Interviewer: The target is a DOMON-like domain-containing protein from Gammaproteobacteria.

Target sequence: MNSPELPTVLSLHCHPSTLCPVVDALQVQVTPTDGGLHLRYTLSGTLAALNIPRPQAPTATDGLWEHTCFETFIRVLGENRYHEFNFSPSSQWAAYAFRAYRERLAWQAQQPPVISTAVRGNEFVLEALLASADLPDNCTQQPWQLGITAVLETTSGEKSYWALQHPATRPDFHHNDGFVHAIWS

Starting minibinder: MNRRLSELLRRAYDLAQAYPEDEKKFRRELRKLKREARREGFSEADILFVGEANFENQRLALAQ

Co-folded model of the target and the binder:
């Protein structure tokens, strides 16, 4: 019997090959909704030392990972194909589909990911809603598996790479073993 | 697939783009959309999030 559960808070970890001492924590909450998947990234630390892109028109944009960027990778358990979503603090976004590890498909999101941001004291919060239609098709009644990641850029231009898990000696957000958070629909 | 909910979410998104400098009109039209969603048994939270977040993003982009 399922009663109301406390929200599950997941922690992202900095890849050992990179450092970002100005960040105290980067946490994410993932909530399935009737309309899709809601993500809430909470970044705490010395925000003034981070390059947080300024607001812009919400448009699809490649290369967002070259600056501070929050990301979610989604696949269906047991399948090689996956989707990647990038969320900029600027409200710009990207969405990609892959047949297998880094093998890009010609695909476009049907509904733009919607992004909201706020600063509260030493916390930066980014929320995003991914529409159900843009998640990988799930015809097998298997759970979705998520890789949740971020790139954080300092004001000096140094980047650190954050994920639920880092399976490789270099940052590799596409690595299959990084999709460690399961969601049942 | 819930095509009807997807349509309502698209309409919430479009309201923000239609009235980026008229918050009163935006709020009025969003309330109508929320009532429509409730009558059809859908959660209002996603519609509110999509509408309000896009409205704020459009407003901030215009202020630049």
């Amino acid at each position: 019997m399922n009663s109301p559960e406390l929200p599950t808070v997941l922690s992202l970890h900095c890849h050992p090959s990179t450092l970002c001492p100005v960040v105290d924590a980067l946490q994410v909450q993932v909530t399935p909704t009737d309309g899709g998947l809601h993500l809430r990234y909470t970044l705490s630390g010395t925000l003034a030392a981070l390059n947080i892109p300024r607001p812009q028109a919400p448009t699809a944009t490649d290369g967002l990972w070259e600056h501070t960027c929050f990301e979610t990778f989604i696949r269906v358990l047991g399948e090689n194909r996956y989707h990647e979503f990038n969320f900029s603090p600027s409200s710009q976004w990207a969405a990609y589909a892959f047949r297998a590890y880094r093998e890009r498909l010609a695909w476009q999101a049907q509904q733009p990911p919607v992004i909201s941001t706020a600063v509260r004291g030493n916390e930066f919060v980014l929320e995003a809603l991914l529409a159900s239609a843009d998640l990988p098709d799930n015809c097998t009644q298997q759970p979705w598996q998520l890789g949740i990641t971020a790139v954080l850029e300092t004001t000096s231009g140094e980047k650190s790479y954050w994920a639920l898990q880092h399976p490789a000696t270099r940052p590799d957000f596409h690595h299959n073993d990084g999709f460690v958070h399961a969601i049942w629909s | 697939m819930n095509r009807r909910l997807s349509e309502l979410l698209r309409r919430a998104y479009d309201l923000a783009q239609a009235y980026p400098e008229d918050e009163k009109k935006f709020r009025r039209e969003l309330r109508k959309l929320k009532r429509e969603a409730r009558r059809e048994g859908f959660s209002e939270a996603d519609i509110l999030f999509v509408g309000e977040a896009n409205f704020e993003n459009q407003r901030l982009a215009l202020a630049q």

Designer: Every structure and binding outcome here is a computational prediction, not a measurement.

Interviewer: The first candidate combines F49W and A61S. What do those binder residues touch?

Designer: Phe49 lies against the target's strands at Val114, Ser116, Glu127, Ala128 and Leu129, and Ala61 meets target Gln56 and Ala57. The pair is expected to reduce affinity sharply, and no reliable binding pose emerges. Tryptophan may be too bulky for that patch, though the serine could also contribute.

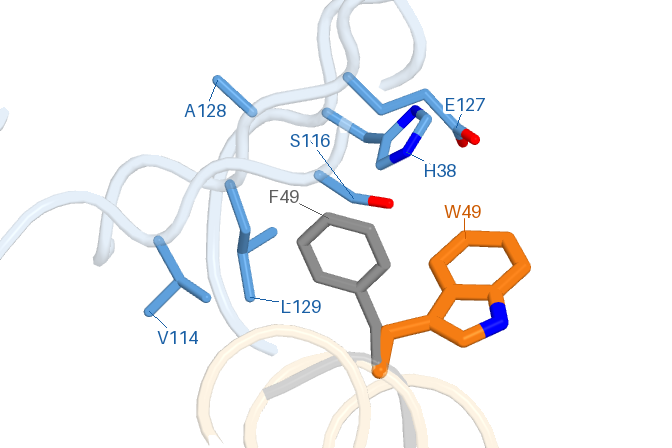
F49W near target Val114, Glu127 and Leu129, with the old side chain gray, the new one orange and target residues blue. These views use one predicted model apiece and draw its polar contacts as dashes; only those that persist from model to model count as bonds in the text.

Interviewer: What about L9I with Y13L, in the binder's first helix?

Designer: Leu9 rests on target Gly35, and Tyr13 covers target Pro112 and Val114. A large drop in affinity is expected, with the binder's placement uncertain. Aromatic rings stack well on proline, so losing the tyrosine ring may matter, as may isoleucine's different branching.

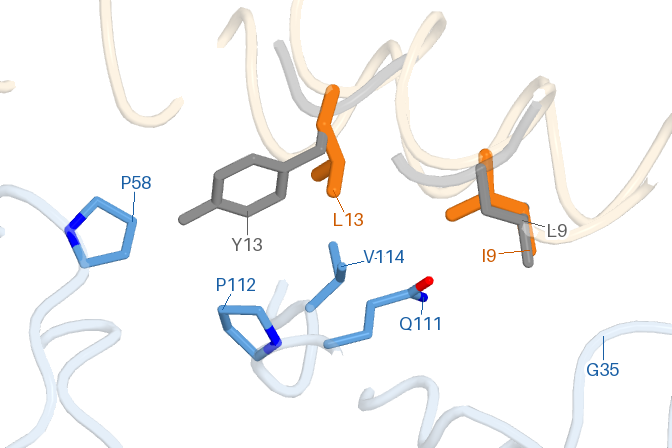
Y13L and L9I near target Gly35, Pro112 and Val114.

Interviewer: And S6I with Y13K?

Designer: Ser6 hydrogen-bonds through its backbone to target Gln111, while Tyr13 has the contacts just described. These swaps are expected to reduce affinity greatly, leaving no dependable pose. Flexible, charged lysine probably covers proline and valine poorly, although its effect can't be separated from isoleucine's.

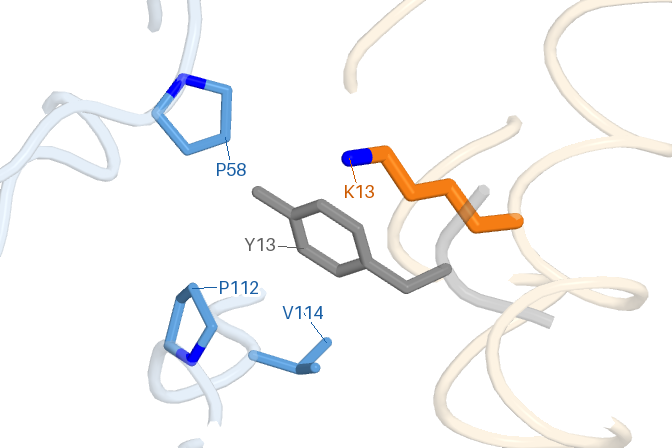
Y13K near target Pro112 and Val114.

Interviewer: Suppose L9K, D46E and L60Y go in together.

Designer: Leu9 touches target Gly35, and Leu60 touches target Pro55. Asp46 hydrogen-bonds to target Thr33 and the Gly35 backbone, and leans on Leu129. Expected affinity falls steeply, and the complex is unresolved. Longer glutamate could misalign those bonds, or lysine could bring charge into a close contact.

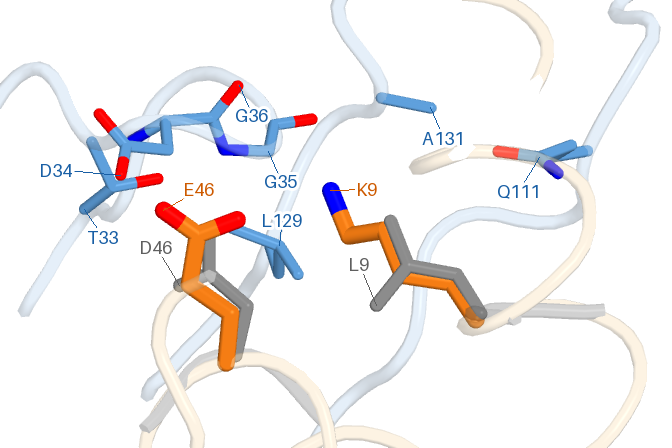
D46E and L9K near target Thr33, Gly35 and Leu129.

Interviewer: How does L9Y with F49I fare?

Designer: It changes the leucine on target Gly35 and the phenylalanine spanning the target's strands. This candidate is expected to reduce affinity, less drastically than the earlier ones, and its pose is also uncertain. Isoleucine may lack a flat ring's coverage, and tyrosine may crowd the glycine loop. The starting sequence remains the working design.

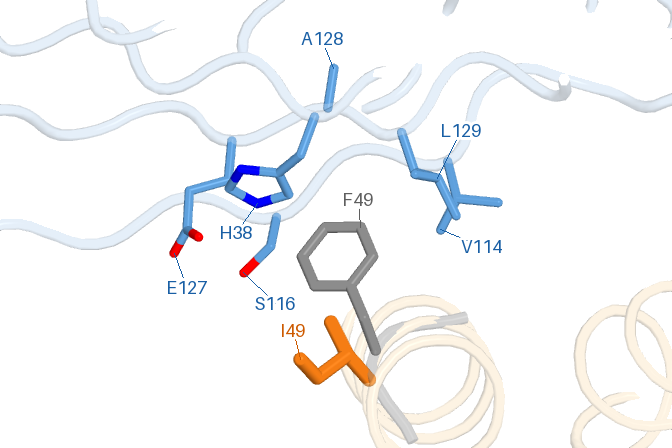
F49I near target Val114, Ser116 and Leu129.

Interviewer: Next come M1F, L5A and S6N.

Designer: Met1 touches target Ser132 and Ala133, Leu5 touches target Asp34 and Gly35, and Ser6 has its backbone bond to target Gln111. Together the swaps are expected to enhance affinity, so this becomes the working design.

Phe1 keeps the Ser132 contact and Ala5 keeps Asp34, while Asn6 hydrogen-bonds to Ser132's backbone and side chain. Binder Phe42 now reaches target Asp34, and binder Asp46 settles against target Thr33 but loses its Gly35 bond. Asparagine's amide, which can donate and accept hydrogen bonds, plausibly suits this polar spot, but the credit is shared.

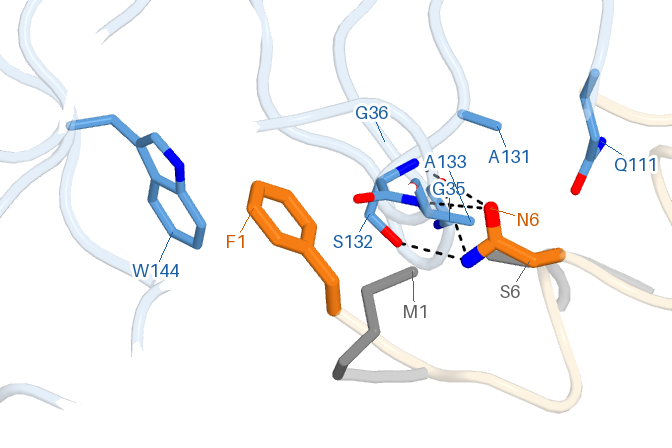
M1F and S6N near target Gln111, Ser132 and Ala133.

Interviewer: From there, what happens with F1R and N57M?

Designer: Phe1 sits on target Ser132. Asn57 contacts target Pro58 and hydrogen-bonds to Ser91 and the Ile115 backbone. The expectation is much lower affinity, without a settled pose. Methionine cannot reproduce the amide's bonding, which is one likely cost, though arginine may add another.

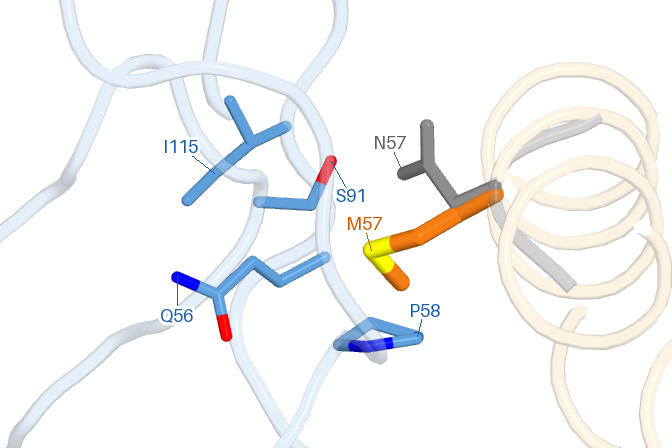
N57M near target Pro58, Ser91 and Ile115.

Interviewer: What if S43K accompanies F49W?

Designer: Ser43's backbone hydrogen-bonds to target Asp34, and Phe49 still covers target Val114, Ser116, Glu127 and Leu129. This combination is expected to reduce affinity substantially, with no trustworthy placement. Tryptophan has now fared badly with different partners, which strengthens the suspicion of crowding without proving it.

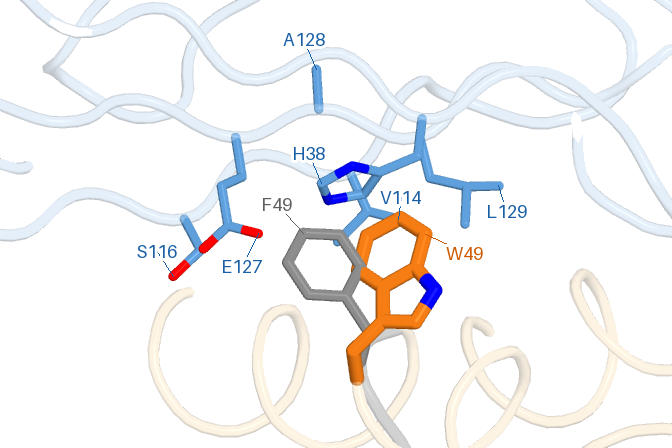
F49W near target Val114, Ala128 and Leu129.

Interviewer: Take E52K and N54H, in the binder's third helix.

Designer: Glu52 has no consistent target contact, and Asn54 only grazes target Pro58 and Val114. The pair is expected to enhance affinity and joins the working design. His54 now rests on Pro58, suggesting a useful fit between ring and proline. Lys52 makes no lasting contact either, so any contribution from it is probably indirect, perhaps electrostatic.

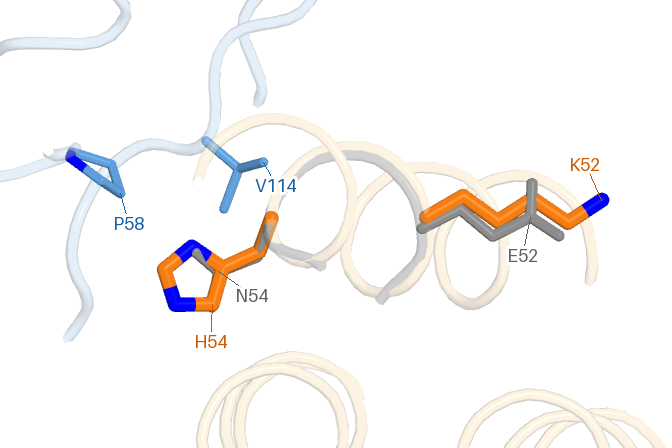
N54H and E52K with target Pro58 and Val114.

Interviewer: And S43T, L60I and A61R?

Designer: Ser43 has its backbone bond to target Asp34, while Leu60 meets target Pro55 and Ala61 meets Gln56 and Ala57. A major loss of affinity is expected, and the binder has no clear position. Arginine may not fit where alanine did, and isoleucine is less favorable in a helix than leucine.

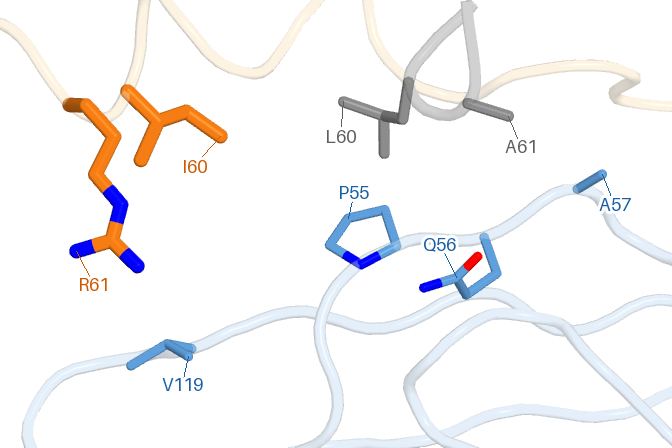
A61R and L60I near target Pro55, Gln56 and Ala57.

Interviewer: What do K52E, Q58L and L60A do?

Designer: Lys52 has no regular partner, binder Gln58 touches target Pro58, and Leu60 touches target Pro55. They are expected to reduce affinity considerably, and the pose becomes unreliable. Alanine may be too short to cover Pro55, and restoring glutamate might undo part of the earlier gain. Leu58's own effect is unclear.

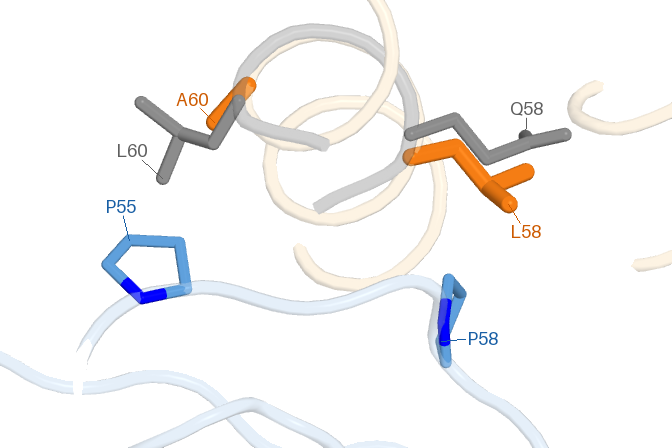
Q58L and L60A near target Pro55 and Pro58.

Interviewer: How about Y13E with A53Y?

Designer: Tyr13 lies over target Pro112 and Val114, and Ala53 lightly brushes the target strand from Val114 to Ser116. Far weaker binding is expected, with no convincing complex. Glutamate would put charge against nonpolar residues, and tyrosine may need more room than alanine's site offers.

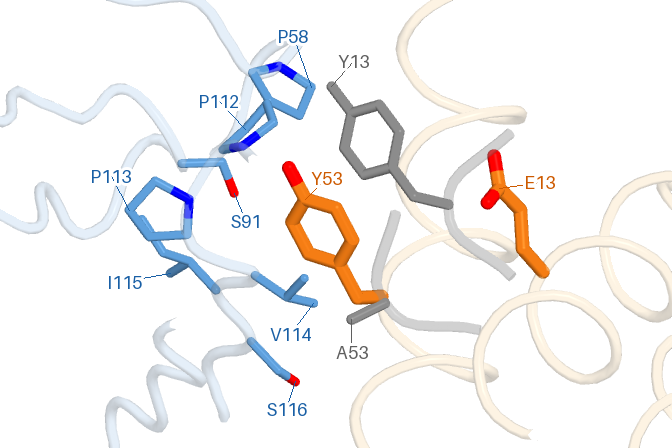
A53Y and Y13E near target Pro112, Val114 and Ser116.

Interviewer: At the binder's amino terminus, what about F1Y and N2S?

Designer: Phe1 contacts target Ser132, and Asn2 makes only glancing contact with target Asp34 and Ser132. These swaps are expected to reduce affinity markedly, leaving the pose in doubt. Such modest contacts don't explain so large an effect.

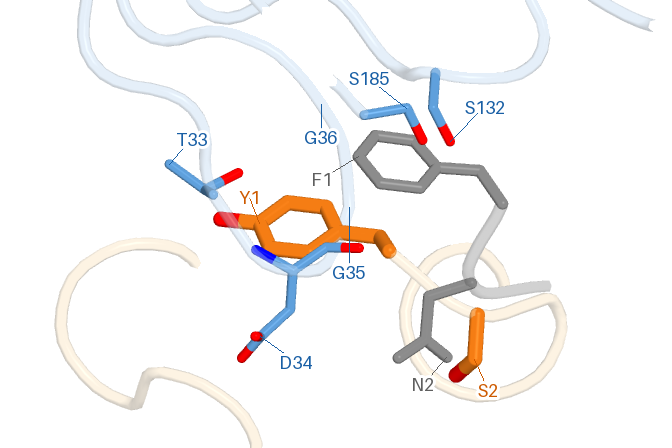
F1Y and N2S near target Asp34, Gly35 and Ser132.

Interviewer: Then G41Y with A53R?

Designer: Gly41, in a binder loop, skims target Asp34, and Ala53 skims the strand around target Ile115. Expected affinity drops a long way, and no firm pose appears. Both large replacements for Ala53 have accompanied losses, so space there may be tight. The loop might also need glycine's flexibility.

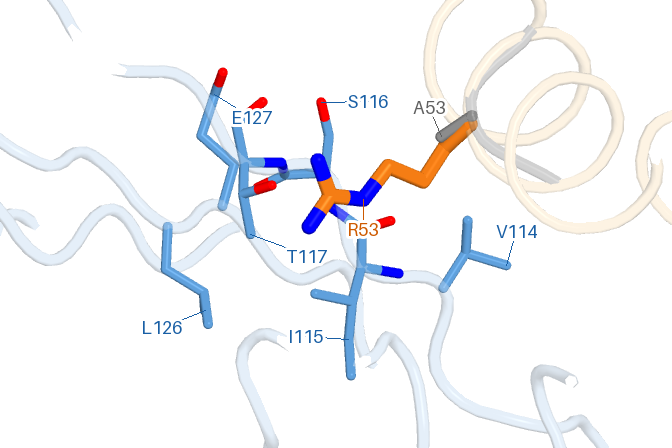
A53R near target Val114, Ile115 and Ser116.

Interviewer: Consider F49L and Q64R.

Designer: Phe49 spans its patch around target Val114 and Leu129, while Gln64 hardly reaches target Arg54 and Pro55. The candidate is expected to reduce affinity heavily, with uncertain placement. Arginine could repel target Arg54. Still, leucine, isoleucine and tryptophan at position 49 have all accompanied losses, suggesting that shape matters beyond hydrophobicity.

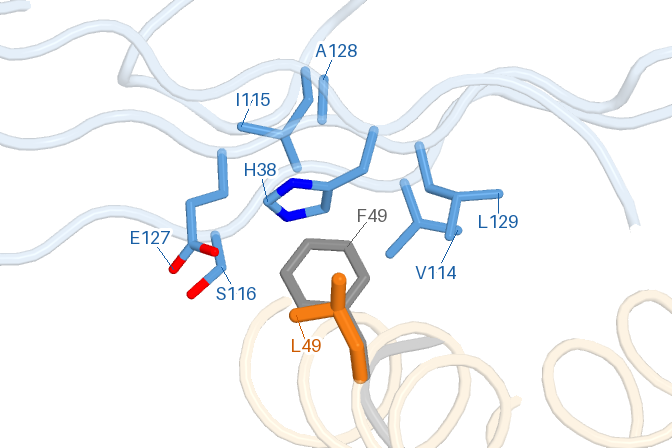
F49L near target Val114, Glu127 and Leu129.

Interviewer: What about changing both ends, with F1G and Q64I?

Designer: Phe1 rests on target Ser132, and Gln64 sits at the fringe of target Arg54 and Pro55. That is expected to reduce affinity, though a pose survives. Ile64 gains contact with Pro55, but Gly1 holds on to nothing. Losing the ring may outweigh the added contact.

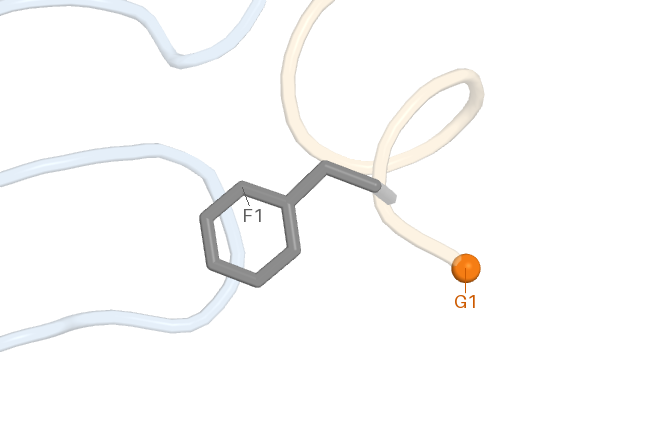
F1G, with no target residue close enough to be drawn.

Interviewer: And F1Y paired with N57S?

Designer: Phe1 has its contact with target Ser132. Asn57 now nestles against target Pro58 and Ser91 and hydrogen-bonds to the Ile115 backbone. Lower affinity is expected, so the working design stands. Ser57 keeps the Pro58 contact and Ile115 bond and adds a bond to Ser91. However, Tyr1 has no stable contact, and binder Ala61 loses target Ala57. Those losses may explain the decline, since serine preserves the polar role.

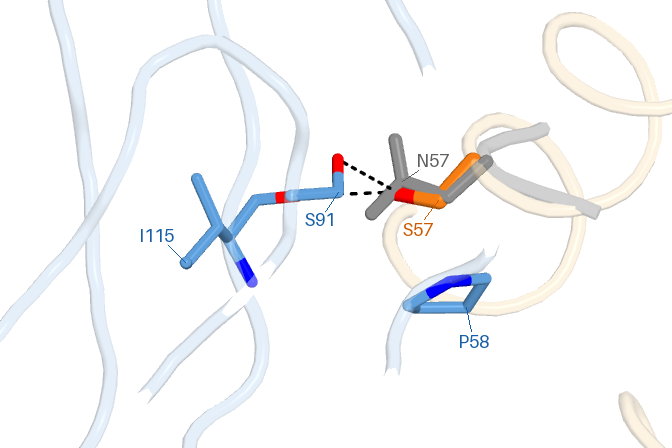
N57S near target Pro58, Ser91 and Ile115.

Interviewer: What comes of E56K with Q58L?

Designer: Binder Glu56 has no persistent partner, and binder Gln58 lies against target Pro58. This candidate is expected to enhance affinity and becomes the working design. Lys56 just brushes target Thr117, and Leu58 keeps the proline contact. A nonpolar side chain plausibly suits that ring better, and lysine may complement the target's net negative charge, but neither is isolated. Leu58 also appeared with K52E and L60A, so that earlier loss more likely came from those swaps.

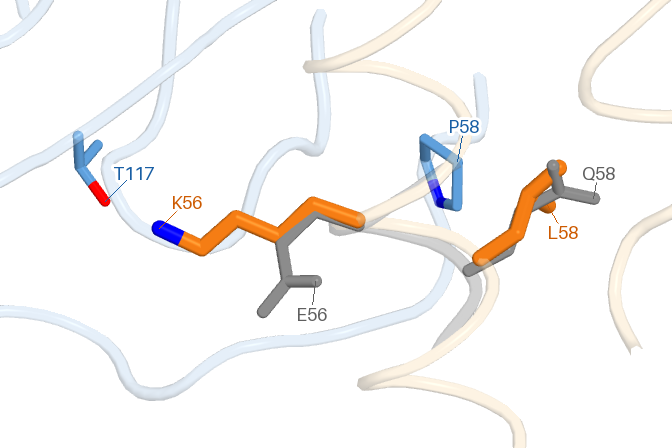
Q58L and E56K with target Pro58 and Thr117.

Interviewer: Which design comes out best overall?

Designer: That one, carrying M1F, L5A, S6N, E52K, N54H, E56K and Q58L. Its interface is predicted with confidence, and its expected affinity is far above the starting design's.

Final sequence: FNRRANELLRRAYDLAQAYPEDEKKFRRELRKLKREARREGFSEADILFVGKAHFKNLRLALAQ

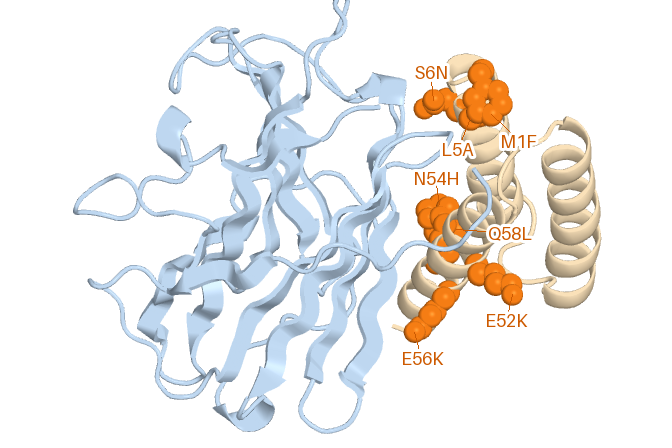
The final complex, with the target pale blue, the binder pale orange and side chains that differ from the start as orange spheres.

Interviewer: So what does this target want from a binder?

Designer: The predictions favor a nonpolar center, with binder Phe49 across target Val114, Ser116 and Leu129, Val50 on Val114, and Tyr13 over Pro112 and Val114. They also favor covering the target's proline-containing loop with rings and aliphatic side chains: binder His54 and Leu58 on Pro58, Leu60 on Pro55, and a small Ala61 against Ala57.

Short polar side chains supply hydrogen bonds, from binder Asn6 to the target's Gly35 backbone and Ser132, Asp46 to Thr33, and Asn57 to the Ile115 backbone. Nearby, binder Leu9 meets target Gly35 and Leu129, while binder Ala5, Phe42 and the Ser43 backbone engage target Asp34. Phenylalanine is favored at position 1, although it makes no steady contact in the final model, and lysine at the peripheral positions 52 and 56.

The predictions argue against replacing Phe49, Tyr13, Leu9 or Leu60, enlarging Ala53, or removing the hydrogen-bonding ability at position 57. Because every candidate combines swaps, each of these preferences remains an inference.